# Side-chain changes in a minibinder against a deazaflavin-dependent oxidoreductase

The target was a nitroreductase family deazaflavin-dependent oxidoreductase from Actinomycetes.

Target sequence: MRIVKKPAPPAGLRRRLWRLPILLYRIGLGPLLGRRVMLLTHTGRVSGRPRRAVIEVVRHDEHGYVAASGFGPGADWYRNVMATPQVTLQIGGEVRQAVATPLAAEEGAEIMARYAPRHPAAARRLCKIMGFAVNGSVEDYREVGRHIPFVRFTPHPISTP

Starting binder sequence: GNDFAFVAVLYAFGGVAEEDEDDDEEEYTEDEYRAAIAALLLFELARSEEEADRYVDRLMRAIDELEDLDPDEAIALFLEVAERMVRRAAQ

Structure prediction before any mutation:
């Protein structure tokens, strides 16, 4: 793995259009977006107001839902959930309260090692936005995973009526 | 739904779609609603990860070609591209 110059964040027309996945959740079409993406509602660290982001679910297991901060630890949603870990998730049509916890580097290595063979095009795009050049080996993807800020969102248990 | 389609869209836009810090909840325009629905339909029609990735690339090229226009005009033309792609994919 080599570290290379990463692309700039989207601006202009790209930035205006990138909000469209949020619109699909807003108008009730979340069930059609499947469970590989989720709507995250988090608290603005300056404003204190709710903010919405659509992010990839890179892993789901008994411990919760995992997302990667593709722009690194400086991304707004990442900084906001580190400041206020209590969040709301919508996955498909399901809405859950959850708590954010950052993952250790070795957990990130295992997540990327499993993720990349299953989703090779997405893994290449993720490495590009993070500024990583990879040779495609599992070992290279493990090293990438050690450098990605992953967050686990652990849902609160649902009370049975 | 296509498991990969919406993931590909997110990575084309930098890995996350998020609200601007300054935004009150602004009204979306009719063309923005229609563009979101056209993209959803297009990705529901994708039959593989590769096909979804090609749709994303085509949409991104359209955005690059429209970048210098007035944003409302650019979105209307983007919608025309997306709707044409849906019609072709549905045949």
């Amino acid at each position: 793995m080599r570290i290379v110059k990463k692309p700039a964040p989207p601006a202009g027309l790209r930035r205006r259009l990138w909000r469209l996945p949020i619109l699909l959740y807003r108008i009730g079409l979340g069930p059609l977006l499947g469970r590989r993406v989720m709507l995250l509602t988090h608290t603005g660290r300056v404003s204190g107001r709710p903010r919405r982001a659509v992010i990839e679910v890179v892993r789901h297991d008994e411990h919760g839902y995992v997302a990667a901060s593709g722009f690194g630890p400086g991304a707004d949603w990442y900084r906001n959930v580190m400041a206020t870990p209590q969040v709301t998730l919508q996955i498909g049509g399901e809405v859950r309260q959850a708590v954010a916890t950052p993952l250790a580097a070795e957990e990130g290595a295992e997540i990327m090692a499993r993720y990349a063979p299953r989703h090779p095009a997405a893994a290449r795009r993720l490495c590009k936005i993070m500024g990583f050049a990879v040779n495609g080996s599992v070992e290279d993807y493990r090293e990438v995973g050690r450098h990605i800020p992953f967050v686990r969102f652990t849902p609160h248990p649902i009370s049975t009526p | 739904g296509n498991d990969f389609a919406f993931v590909a869209v997110l990575y084309a836009f930098g890995g996350v779609a998020e609200e601007d810090e300054d935004d009150d909840e602004e009204e979306y325009t009719e063309d923005e609603y229609r563009a979101a629905i056209a993209a959803l339909l297009l990705f529901e029609l994708a039959r593989s990860e590769e096909e979804a990735d090609r749709y994303v690339d085509r949409l991104m090229r359209a955005i690059d070609e429209l970048e210098d226009l007035d944003p409302d005009e650019a979105i209307a033309l983007f919608l025309e591209v997306a709707e044409r792609m849906v019609r072709r994919a549905a045949q």

All structures, and all judgements of how a change affected binding, came from computation rather than measurement.

## 1. F6M, A17L and E18M

The starting design served as the parent. Its F6, in helix 1, lay against target L33 and V37. In the following loop, A17 touched target W18 and P21 and formed a backbone hydrogen bond with V54, while E18 met target W18 and A53, near the like-charged D76.

Together, F6M, A17L and E18M left the modelled interaction about as strong as before, and the parent was retained. M6 additionally reached target P21 and L24, but L17 kept only W18, and M18 merely grazed target A53 and W77. Gains and losses may have cancelled.

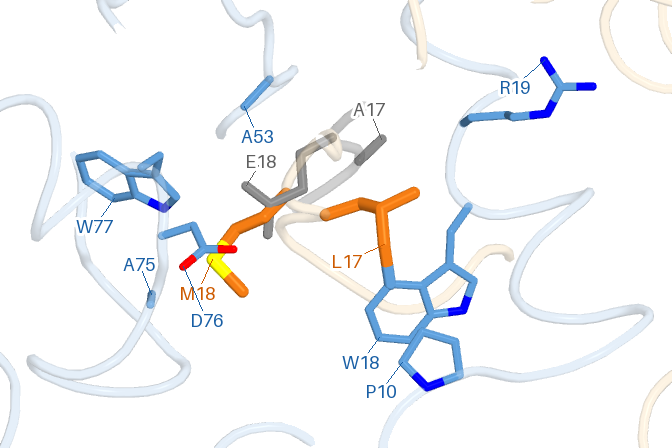
E18M and A17L, with old side chains in gray, new ones in orange and target residues, including W18, A53, D76 and W77, in blue. The close-ups each come from a single predicted structure, whose polar contacts are dashed; some don't hold up in repeat predictions, and the text doesn't count them.

## 2. V7E, V9D and G14Y

In binder helix 1, V7 contacted target R36 and E56, while V9 had no steady partner. The loop residue G14 brushed target F71 and I129.

With V7E, V9D and G14Y, the modelled interaction became far weaker, and the mutant was discarded. E7 hydrogen-bonded to the target backbone at R35 and R36, D9 paired with target R125, and Y14 lay against target L20 and P21. Charges beside a largely nonpolar patch, or a ring in place of glycine, could have been costly, but the effects were not separated.

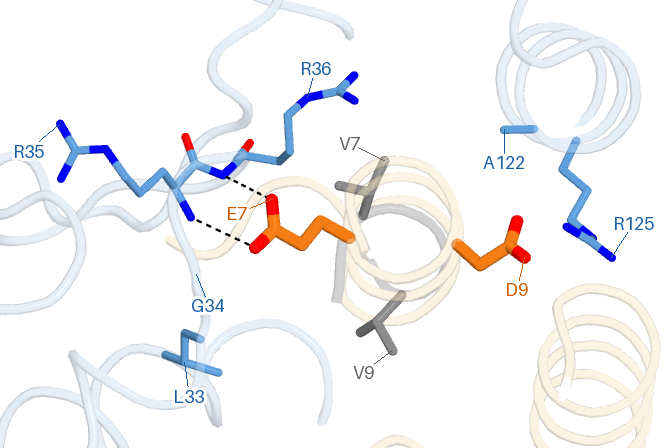
V7E and V9D near target R35, R36 and R125, with the old binder laid onto the new pose.

## 3. F78V

F78V shortened a helix 4 side chain that rested on target L17. The modelled interaction was essentially unchanged, so the parent stayed. V78 made only glancing contact with target L13, suggesting that the aromatic ring contributed little.

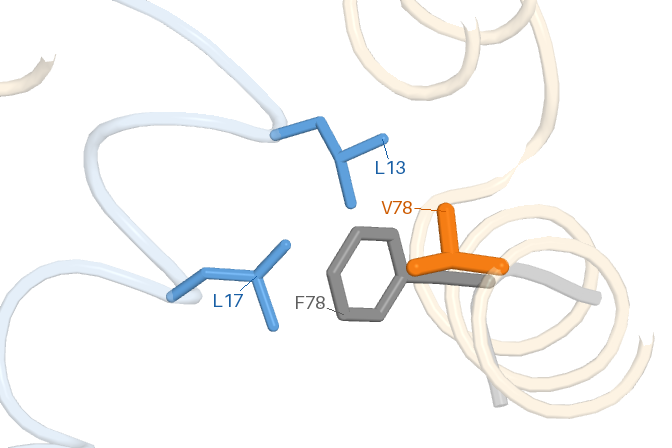
F78V beside target L13 and L17.

## 4. A17I

A17I enlarged the loop alanine that touched target W18 and P21 and bonded to the V54 backbone. Predicted binding held steady, and the change was not kept. I17 preserved those contacts and added target I22, while binder D23 lost its salt bridge to target R19. The site apparently had room for extra bulk without rewarding it.

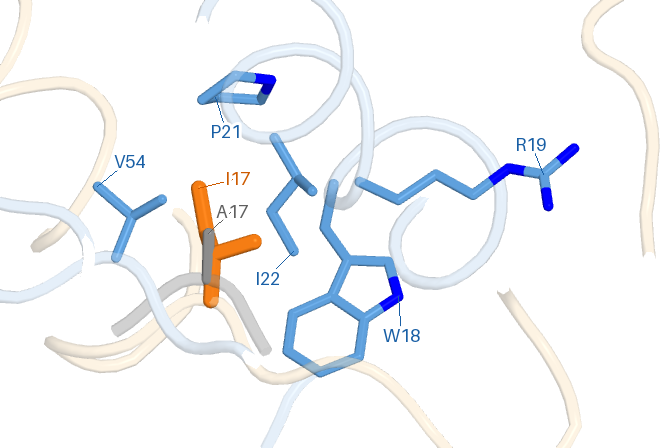
A17I among target W18, P21, I22 and V54.

## 5. V7A

V7A trimmed the helix 1 valine lying against target R36 and E56. This made no appreciable difference to the modelled interaction, and the parent was retained. A7 still reached target R36, so the valine's additional carbons seemed dispensable.

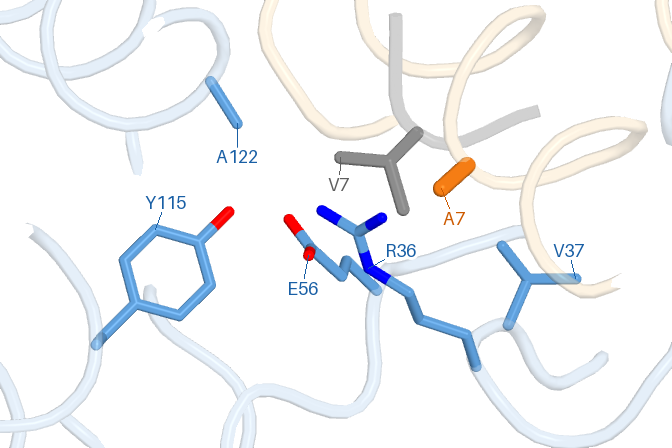
V7A near target R36, V37 and E56.

## 6. L10A

L10A removed most of a helix 1 side chain seated on the target's strand residues V37, V54, I55 and E56. The modelled interaction stayed about level, and leucine remained in the parent. A10 only brushed target V37, while binder F13 exchanged target R14 for P21. The contacts did not explain why so much packing could be spared.

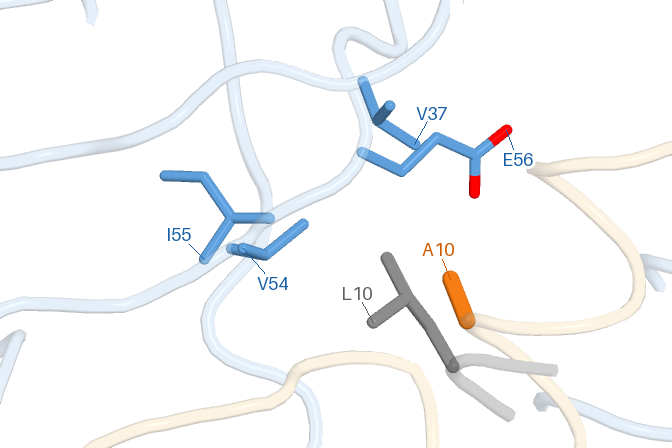
L10A facing target V37, V54, I55 and E56.

## 7. E19Q

E19Q neutralized a loop residue that held target R52 through a salt bridge, packing and hydrogen bonds to its backbone. The mutant roughly matched the parent in predicted binding and was set aside. Q19 kept the bond between the two backbones and touched target I22, and binder E67 paired with target R14. These contacts may have made up for the missing charge.

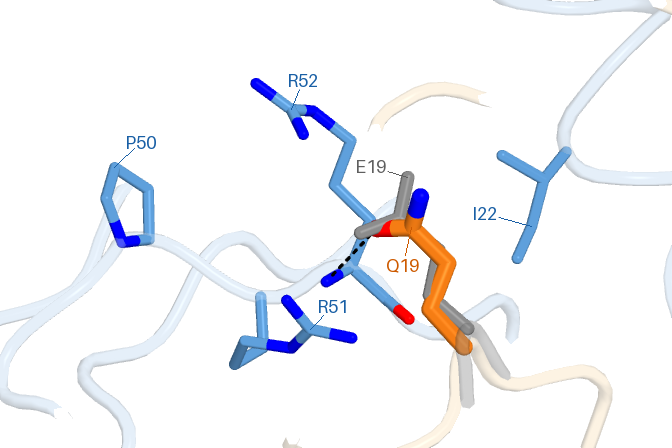
E19Q beside target I22, R51 and R52.

## 8. E18V

E18V replaced the loop glutamate that touched target W18 and A53 close to the acidic D76. The modelled interaction grew neither clearly stronger nor weaker, and the parent stood. V18 made only faint contacts, including with those three residues. Any relief of charge repulsion was perhaps offset by looser packing.

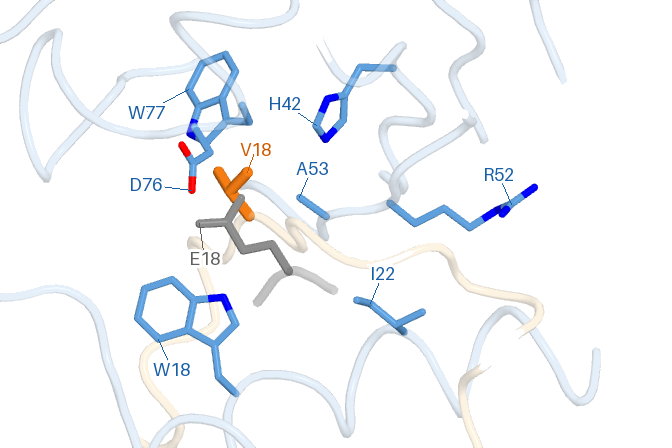
E18V near target W18, R52, A53 and D76.

## 9. G14L, Y33I and I75Y

The binder's loop residue G14 grazed target F71 and I129. Y33, in helix 2, met target L23 and I27, and I75, in helix 4, met target L13, R16 and L17.

Combining G14L, Y33I and I75Y greatly weakened the modelled interaction, and none was carried forward. L14 nestled among target F71, L126, I129 and M130, with a backbone hydrogen bond to F71, but the binder shifted on the target. I33 lost target I27, and Y75 lost target R16. As in mutant 2, a bulky residue at position 14 may have disturbed the fit, although neither mutant isolated it.

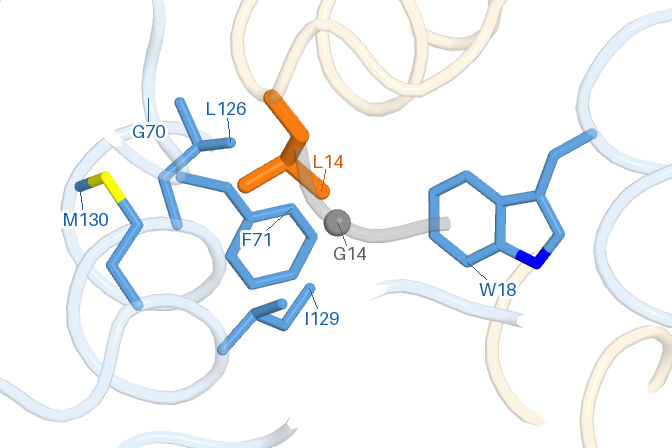
G14L among target F71, L126, I129 and M130, with the old binder laid onto the new pose.

## 10. M60Q

M60Q placed an amide in helix 3, where methionine had scarcely reached target R14. The modelled interaction got stronger, and this mutant became the parent.

Q60 hydrogen-bonded to target R125, an arginine that binder D53 and D57 had engaged from the start. Glutamine accepts hydrogen bonds much more readily than methionine, which probably suited this basic patch. Contacts also moved elsewhere, with binder F6 gaining target P21, L24 and Y25, so the benefit need not have been purely local.

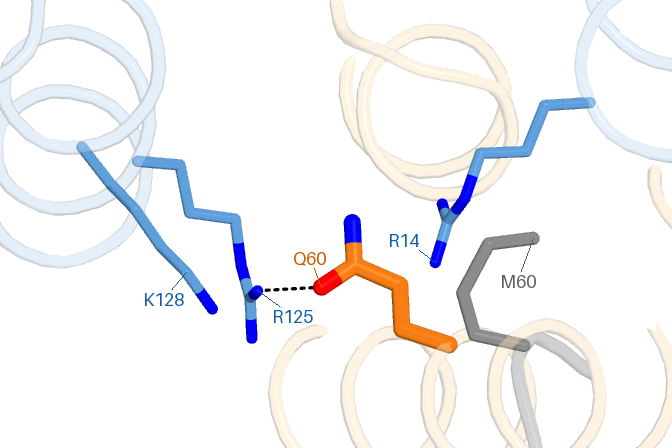
M60Q with target R14, R125 and K128.

## 11. A74T

A74T introduced a branched, polar side chain where the helix 4 alanine touched target L13. A weaker modelled interaction resulted, and the change was dropped. T74 contacted target L17 instead, and several binder loop contacts rearranged. Threonine, which is larger and less favorable in helices, may have fitted poorly against these leucines.

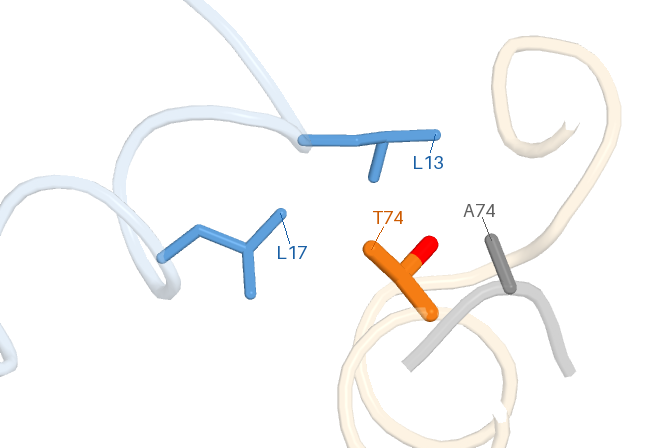
A74T beside target L13 and L17.

## 12. V56Y

V56Y put an aromatic ring on helix 3, where valine leaned on target R125. The modelled interaction weakened, so the M60Q parent was kept. Y56 still touched R125 but found no new partner, and binder F6 lost target P21, L24 and Y25. The ring possibly altered how the binder sat while offering nothing in return.

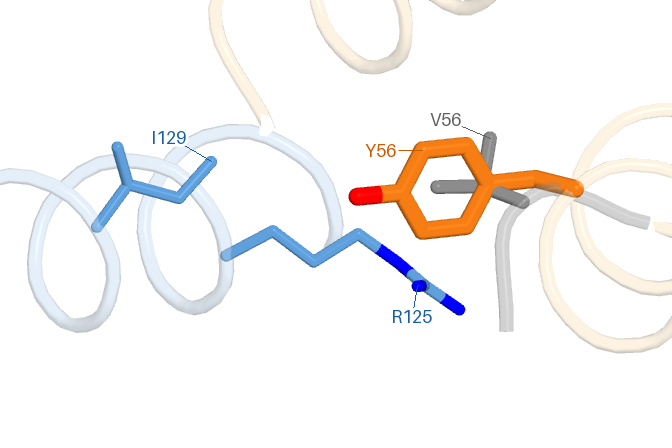
V56Y near target R125 and I129.

## 13. I75E

I75E gave a charge to the helix 4 position that contacted target L13, R16 and L17. Predicted binding was much the same, and isoleucine was retained. E75 formed a salt bridge with target R16 as binder E32 lost its own, so the arginine appeared simply to have traded partners.

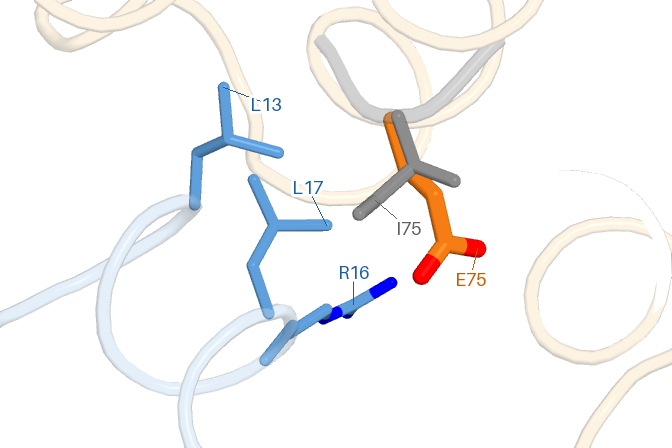
I75E with target L13, R16 and L17.

## 14. F6A, V7A and E21D

In the parent's helix 1, F6 spanned target P21, L24, Y25, L33 and V37, and V7 touched target R36. The loop residue E21 formed a salt bridge with target R45 and hydrogen bonds with R51 and N80.

F6A, V7A and E21D jointly strengthened the modelled interaction, and all three joined M60Q in the parent. A6 kept only target L33 and V37, and A7 skimmed target R36 and V37. D21 lay against target R51, forming a salt bridge with it and a hydrogen bond with S47. The shorter acid may have suited that site, or a slimmer helix 1 may have settled more easily. V7A alone had been neutral in the starting design, but no single change could be credited.

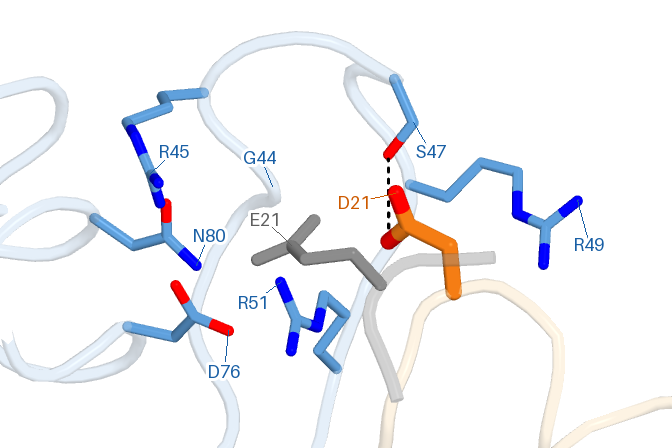
E21D among target R45, S47, R51 and N80.

## 15. A6G

A6G removed the helix 1 methyl group that touched target L33 and V37. The modelled interaction became stronger, and the change was kept. G6 formed a backbone-to-backbone hydrogen bond with target L33. Binder L10 gained target V37, and binder L40 moved from target L33 to L29 and L32. Although glycine usually destabilizes helices, here it probably let the two backbones approach more closely.

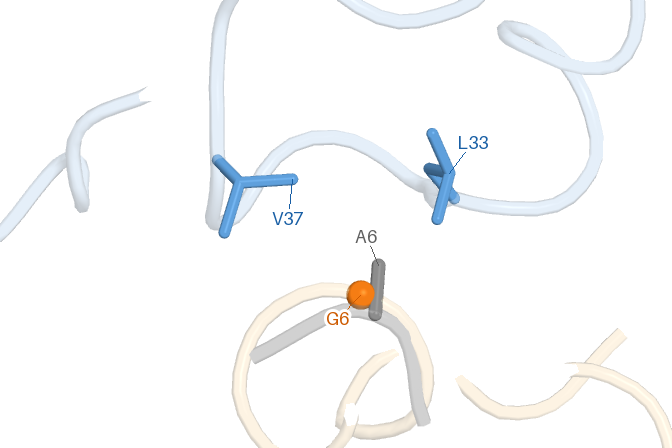
A6G beside target L33 and V37.

## The best design and what the predictions favored

Mutant 15 ranked highest, with a modelled interaction far stronger than that of the starting design, from which it differed by F6G, V7A, E21D and M60Q.

Final binder sequence: GNDFAGAAVLYAFGGVAEEDDDDDEEEYTEDEYRAAIAALLLFELARSEEEADRYVDRLQRAIDELEDLDPDEAIALFLEVAERMVRRAAQ

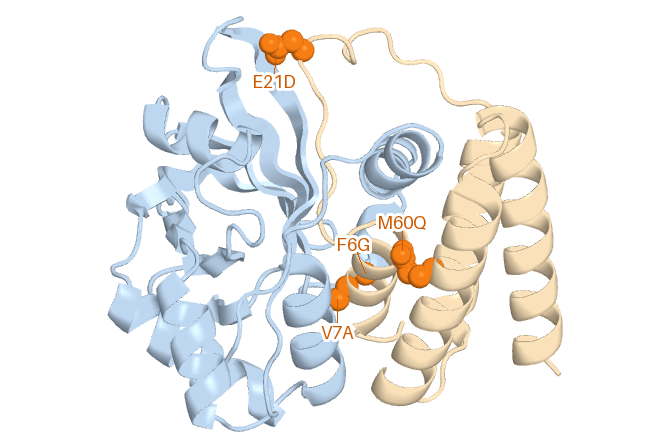
The final complex, with the target in pale blue, the binder in pale orange and side chains that differ from the start as orange spheres.

The confidently predicted interface combined nonpolar packing with extensive charge pairing. Binder L10 covered target V37 and V54 to E56, while Y11 lay against target A122, R125, L126 and I129 and hydrogen-bonded to E56 and Y115. Binder F13, Y28, Y33, A36, L40 and I63 lined the target's leucine-rich stretch from L13 to L32, and binder A17 and E19 paired with the backbone of target V54 and R52. Acids met the target's many arginines: binder D21 with R51, D53 and D57 with R125, D64 and E67 with R14, and E32 and D72 with R16. Many of these positions were never varied, so their importance was inferred from contacts alone.

The predictions favored glycine over alanine at binder position 6 and glutamine over methionine at 60, although the Q60 hydrogen bond was not among the final contacts. Alanine at 7 and aspartate at 21 were favored only as part of a combination. The single changes tried at 10, 17, 18, 19, 75 and 78 were tolerated without gain. The predictions argued against threonine at 74 and tyrosine at 56, where smaller nonpolar residues did better. Bulk at 14 and acids at 7 and 9 also appeared best avoided, though that evidence came only from combined changes.